Minibinder variants against bacterial ribosomal protein bL21

The binder covered a patch of strands and neighbouring loops on bL21, a protein of the large subunit of the bacterial ribosome. Much of this surface was nonpolar, made of valine, leucine, methionine and proline side chains, with lysine, arginine and glutamine close by. All structures described here were modelled, and every statement about binding came from a prediction of the interface, not a measurement.

Target sequence: MYAVVKTGGKQYRVSAGTKIKVEQLPVDVGAEVTLDQVLMIAEDGSVKLGTPLLSGAAVKAKVLSQGRGDKVNIFKMRRRKHYRKSQGHRQNFTELEITGIAG

Starting binder, 88 residues: GLEEARRLVLEIKREVERMRDGEDVPERIYKRLTRVLAPLVRAHPERFAGVFLEMQGAFLDAEEAGEPPFTREEFIELLEEVLRAIGQ

At the start, helix 3 of the binder made most of the contacts. Its L53 lay against target V4, L39 and M40, its F52 against target L49, and its Q56, F59 and L60 around P52 in a target loop. Helices 2 and 4 also reached the target. Each round made one edit to the best design so far, called the parent.

Round 1 made the edit L60->K in helix 3, and computed binding went down sharply. The leucine had rested against target K6, P52 and L53, whereas the lysine variant could not be placed reliably on the target. A positive charge was probably ill suited to a nonpolar site that already had a target lysine beside it.

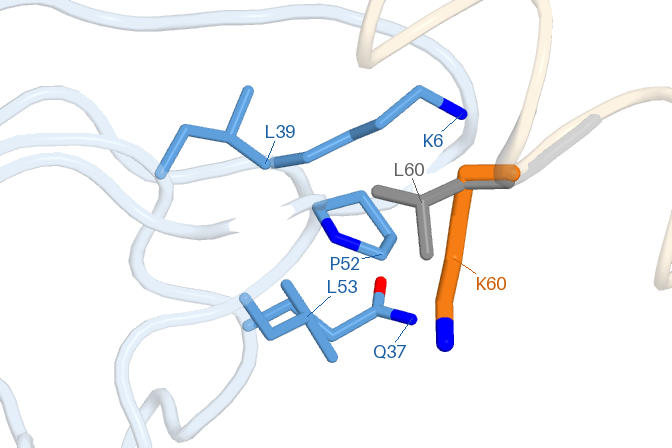
L60->K is laid onto the parent's pose, with the old side chain in gray, the new one in orange, and target K6, Q37, L39, P52 and L53 in blue. These views use one predicted model apiece and draw its polar contacts as dashes; only those that persist from model to model count as bonds in the text.

Round 2 tried L53->Y, also in helix 3, and the variant ranked far worse than the parent. Binder L53 had covered target V4, L39 and M40 while its backbone hydrogen-bonded to target Q11. With tyrosine, the prediction gave no dependable binding arrangement. The large ring and its hydroxyl may have been hard to fit against these nonpolar strand residues.

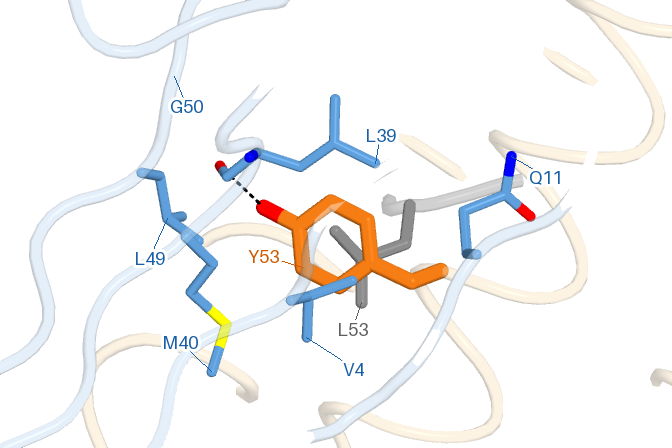
L53->Y is shown with target V4, Q11, L39, M40, L49 and G50.

In round 3, Q56->F in helix 3 was predicted to be damaging. The phenylalanine kept the glutamine's contact with target P52 and reached T51 as well, and binder R42 came to lie against target L49. The added contacts did not translate into a better rank, possibly because the ring could not hydrogen-bond to the nearby target backbone as an amide can.

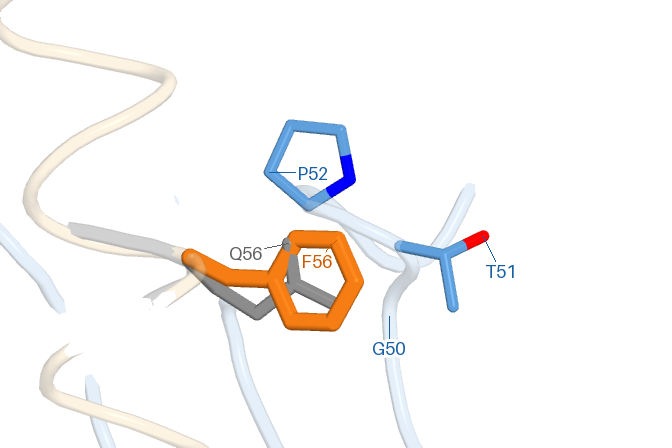
Q56->F is shown beside target G50, T51 and P52.

Round 4 tested L60->F, which ranked far worse. The leucine's fit against target K6, P52 and L53 gave way to a complex too uncertain to interpret. Since phenylalanine is also nonpolar, hydrophobic character alone appeared insufficient at this position, and the rigid ring was probably too bulky.

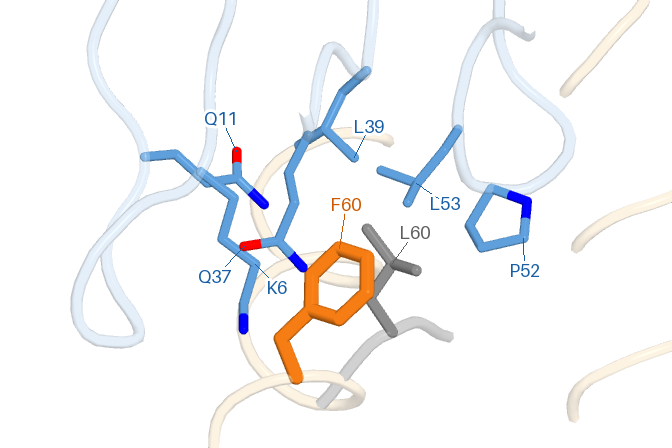
L60->F is shown among target K6, Q11, Q37, L39, P52 and L53.

Round 5 put P68->V into a binder loop, and computed binding stayed about level. Neither proline nor valine made a lasting contact with the target, which was consistent with the lack of effect. The edit was not kept, and the starting design remained the parent.

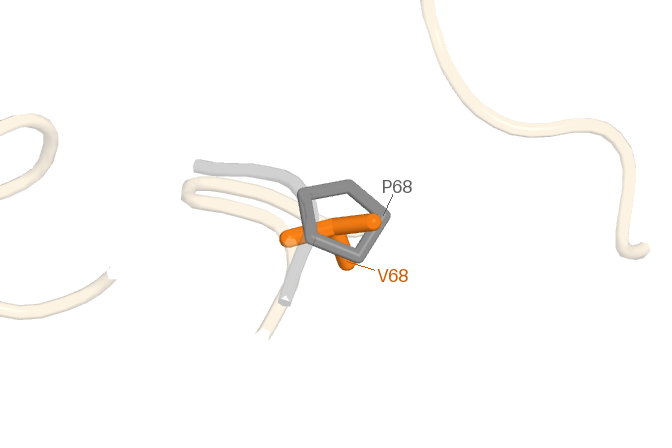
P68->V is shown with no target residue near enough to be drawn.

With L53->H in round 6, computed binding went down. Like the leucine, the histidine lay against target V4, L39 and M40 and kept the backbone hydrogen bond to target Q11, but the binder shifted on the target. A flat, polar ring was probably a poorer match for this nonpolar patch, even though it touched the same residues.

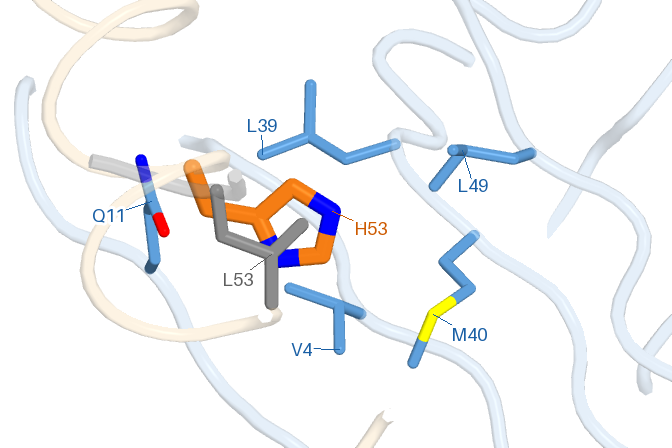
L53->H is shown against target V4, Q11, L39, M40 and L49.

With L60->V in round 7, computed binding went up. Valine retained the leucine's contacts with target K6, P52 and L53, and binder R42 in helix 2 gained a contact with target L49. Together with the lysine and phenylalanine results, this suggested a site suited to a compact nonpolar side chain, which may have let the helices settle more comfortably. The V60 variant became the parent.

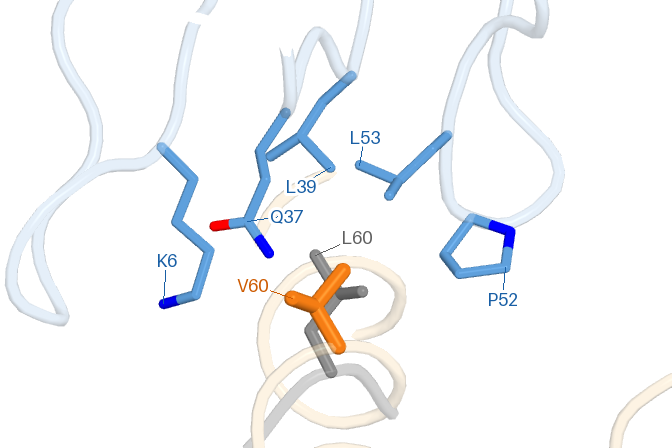
L60->V is shown with target K6, Q37, L39, P52 and L53.

Round 8 introduced F52->K in helix 3, an edit predicted to be severely damaging. The phenylalanine had leaned on target L49, and no trustworthy placement of the binder emerged once lysine replaced it. The likely cost was the loss of a broad nonpolar surface, along with the difficulty of holding a charge against a leucine.

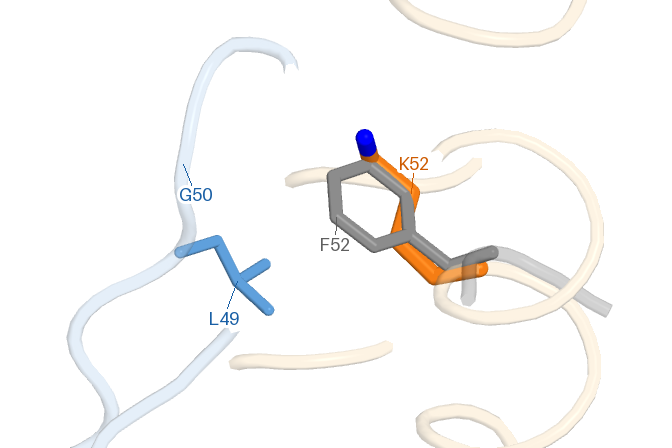
F52->K is shown next to target L49 and G50.

Round 9 made K31->R in helix 2, which was predicted to be tolerated, with little change in rank. Neither side chain engaged the target consistently, and the swap preserved the positive charge, so the interface had little reason to respond. The parent kept K31.

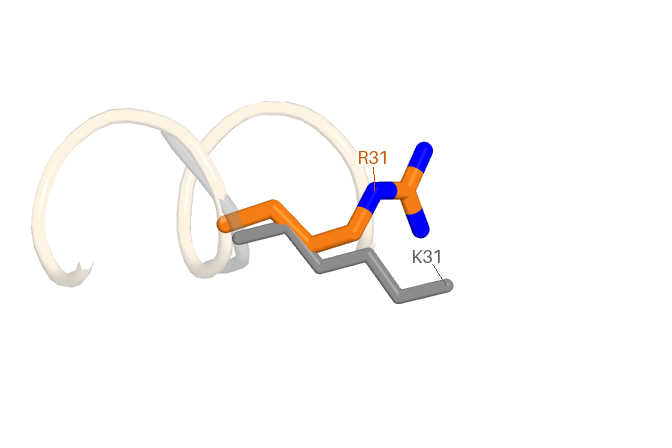
K31->R is shown without target residues, none being close enough to draw.

Round 10 tried P45->L near the start of helix 3, and the variant ranked better. The proline had touched target V47 in the starting design but had no consistent contact in the parent. Leucine only grazed target Y2, M40, A42 and V47. Elsewhere, binder R42 reached target V47, and binder Q56 met target L39 and hydrogen-bonded to its backbone, while binder A49 lost target M40. The benefit could have come from the added nonpolar surface or from a small adjustment of the helix once proline was gone. L45 was carried forward with V60.

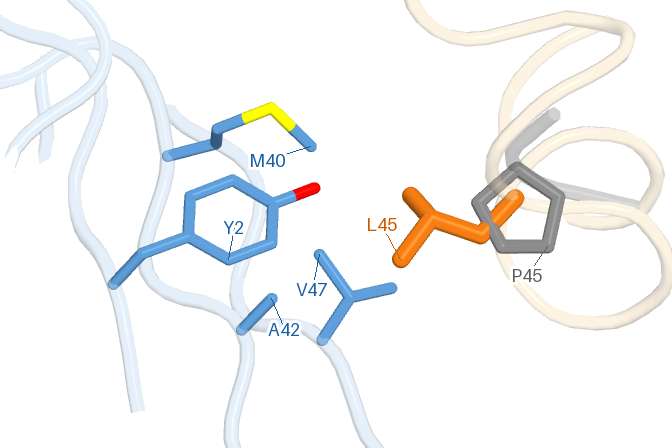
P45->L is shown facing target Y2, M40, A42 and V47.

In round 11, E46->D in helix 3 left computed binding essentially unchanged. The glutamate had formed a salt bridge with target R13, and the shorter aspartate found no regular partner. Binder Q56 also lost its contact with target L39 and its hydrogen bonds to the backbone of target L39 and G50. These interactions therefore seemed dispensable. The edit was not adopted.

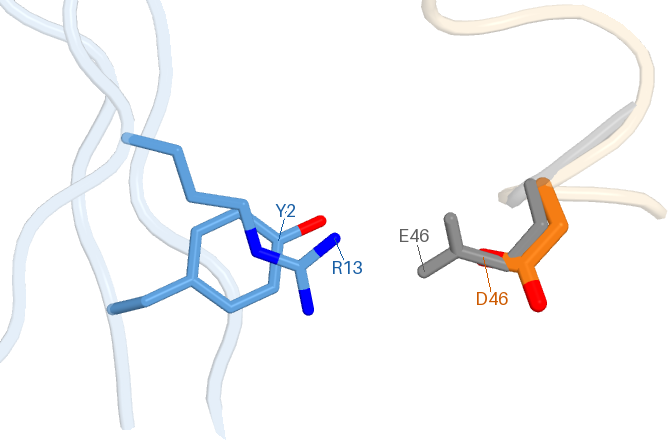
E46->D is shown near target Y2 and R13.

Round 12 tested Q56->R, and computed binding went far down. In the parent, the glutamine lay against target L39 and P52 and hydrogen-bonded to the backbone of target L39, G50 and P52. The arginine variant had no reliable bound arrangement. As phenylalanine had also ranked worse here, the site seemed to suit a modest, neutral polar side chain more than a larger one, whether charged or aromatic.

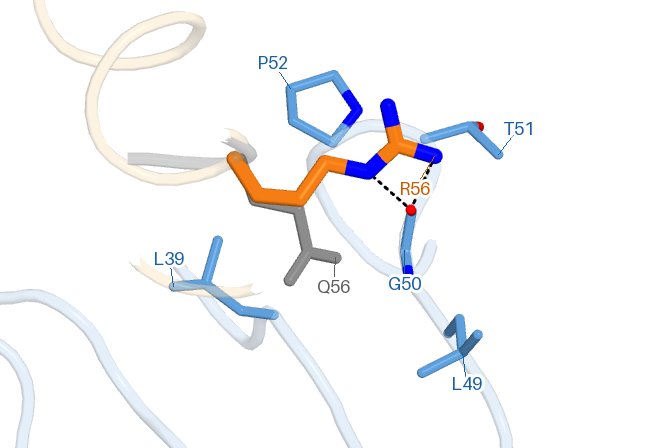
Q56->R is shown with target L39, L49, G50, T51 and P52.

Round 13 reversed a charge late in helix 3 with E64->K, and the variant ranked about the same. The glutamate's hydrogen bond to target Q37 disappeared, and lysine made no stable contact in its place. Binder Q56 also lost its contact with target L39 and its bonds to the backbone of target L39 and P52. The bond to Q37 apparently contributed little, perhaps because water could replace it. The parent kept E64.

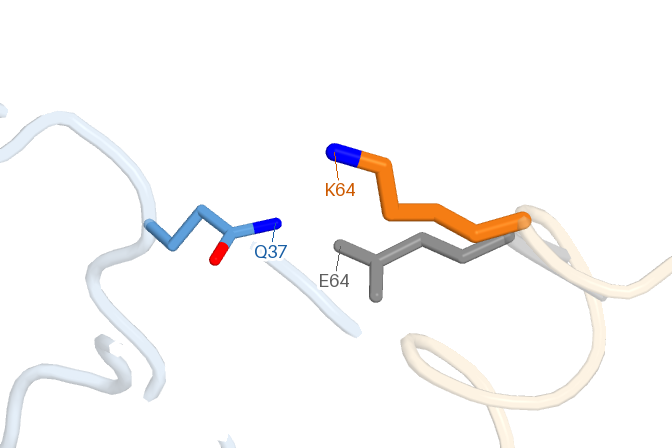
E64->K is shown beside target Q37.

In round 14, F59->I in helix 3 was predicted to be advantageous. Isoleucine sat against target P52, as phenylalanine had. Binder T34 regained the contact with target T51 seen in the starting design, while binder Q56 lost its contact with target L39 and its bonds to the backbone of target L39 and G50. The smaller branched side chain may have fitted the target loop more neatly, although the contacts alone did not explain the gain. I59 joined L45 and V60 in the parent.

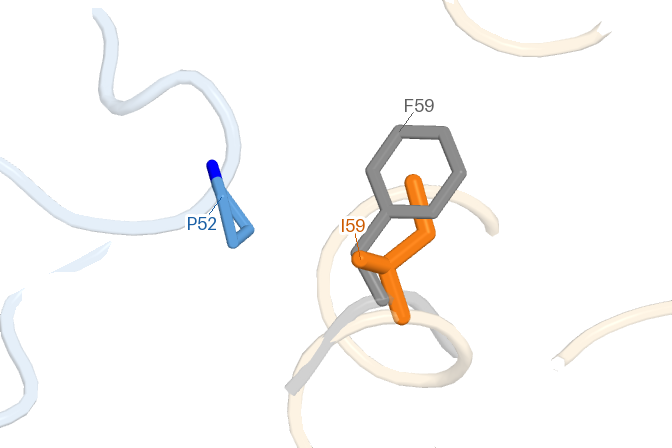
F59->I is shown against target P52.

Round 15 made L53->R, which ranked far worse. Arginine still touched target V4, kept the backbone hydrogen bond to target Q11, and added packing and a further hydrogen bond with that glutamine. However, it no longer covered target L39 and M40. Binder A49 also took over from binder L45 against target M40. The new polar interaction apparently could not make up for the nonpolar contacts that leucine had supplied.

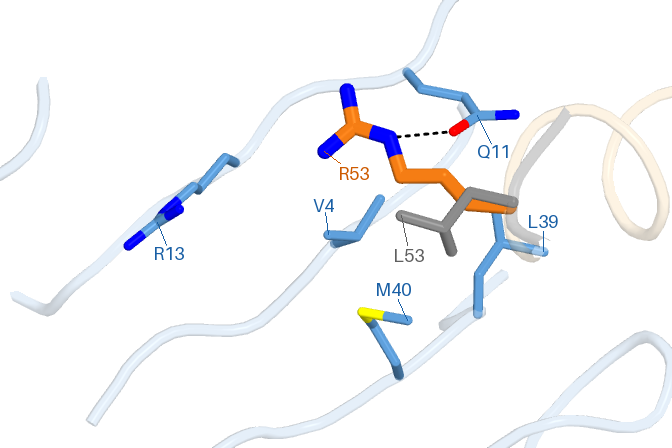
L53->R is shown among target V4, Q11, R13, L39 and M40.

Round 16 introduced G57->Y in helix 3, and computed binding went down steeply. The glycine had only brushed target K6 and Q11. Tyrosine pressed against target K6, G9, K10 and Q11 and hydrogen-bonded to the backbone of G9, and binder E64 gained a salt bridge with target K6. The backbone bond from binder L53 to target Q11 was lost, however. Having no side chain, glycine probably allowed a close approach of the helix that the ring obstructed.

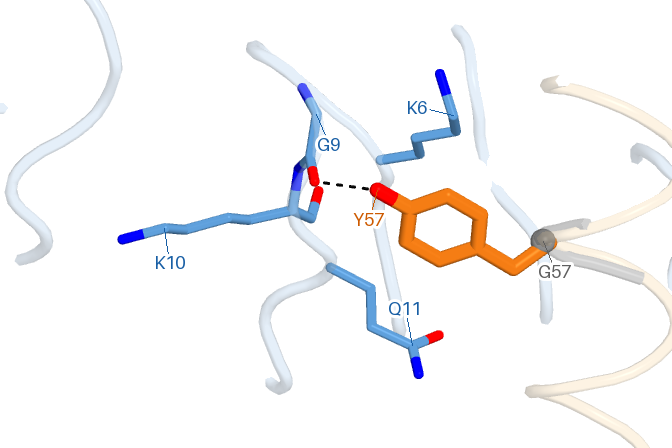
G57->Y is shown with target K6, G9, K10 and Q11.

In round 17, E64->D was predicted to be tolerated, ranking about level with the parent. Aspartate kept the glutamate's hydrogen bond to target Q37 despite its shorter reach. Like the lysine result, this suggested that position 64 was undemanding. The edit was not carried forward.

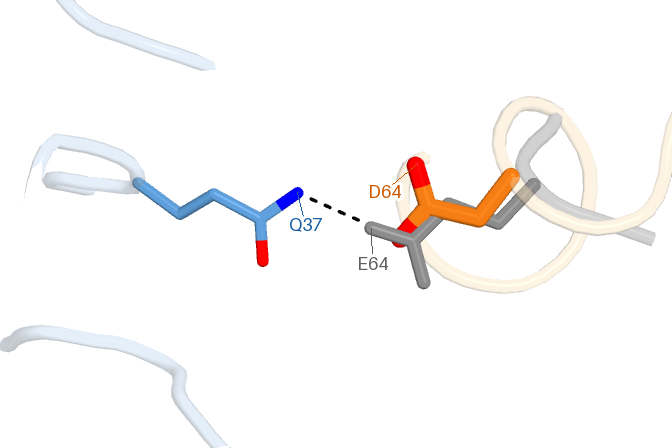
E64->D is shown next to target Q37.

The best design overall was the one from round 14, combining P45->L, F59->I and L60->V. It ranked far better than the start, and its interface was predicted with confidence.

Final binder sequence: GLEEARRLVLEIKREVERMRDGEDVPERIYKRLTRVLAPLVRAHLERFAGVFLEMQGAIVDAEEAGEPPFTREEFIELLEEVLRAIGQ

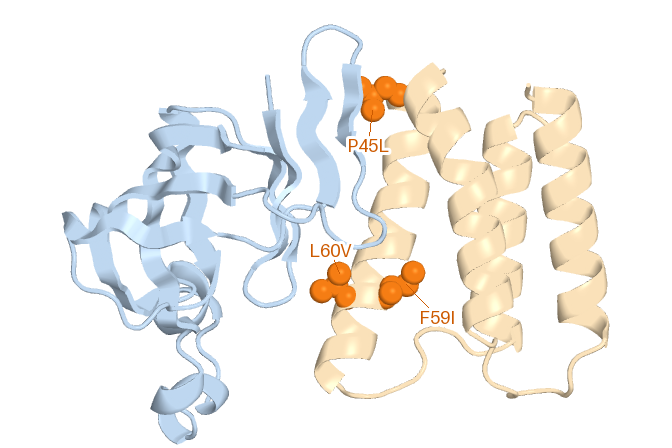
The whole final complex is shown with the target in pale blue, the binder in pale orange, and the side chains that differ from the start as orange spheres.

Against this target, the predictions favored a helix that laid well-fitted nonpolar side chains across the strands and the adjoining loop. Binder position 53 did best as leucine over target V4, L39 and M40, with its backbone bonded to target Q11, and position 52 did far better as phenylalanine than as lysine against target L49. Around target P52, the preference was for compact branched side chains, isoleucine at 59 and valine at 60, alongside a neutral glutamine at 56. Leucine was favored over proline at 45, near target M40, and glycine over tyrosine at 57. Binder T34, V41 and R42 added contacts from helix 2, and binder D61 formed a salt bridge with target K6, but no edit tested their importance.

The predictions disfavored positive charges at binder positions 52, 53, 56 and 60, and aromatic rings at 53, 56, 57 and 60, even where a new side chain touched more of the target. The edits to polar contacts at 46 and 64, and those away from the interface at 31 and 68, made little difference to computed binding.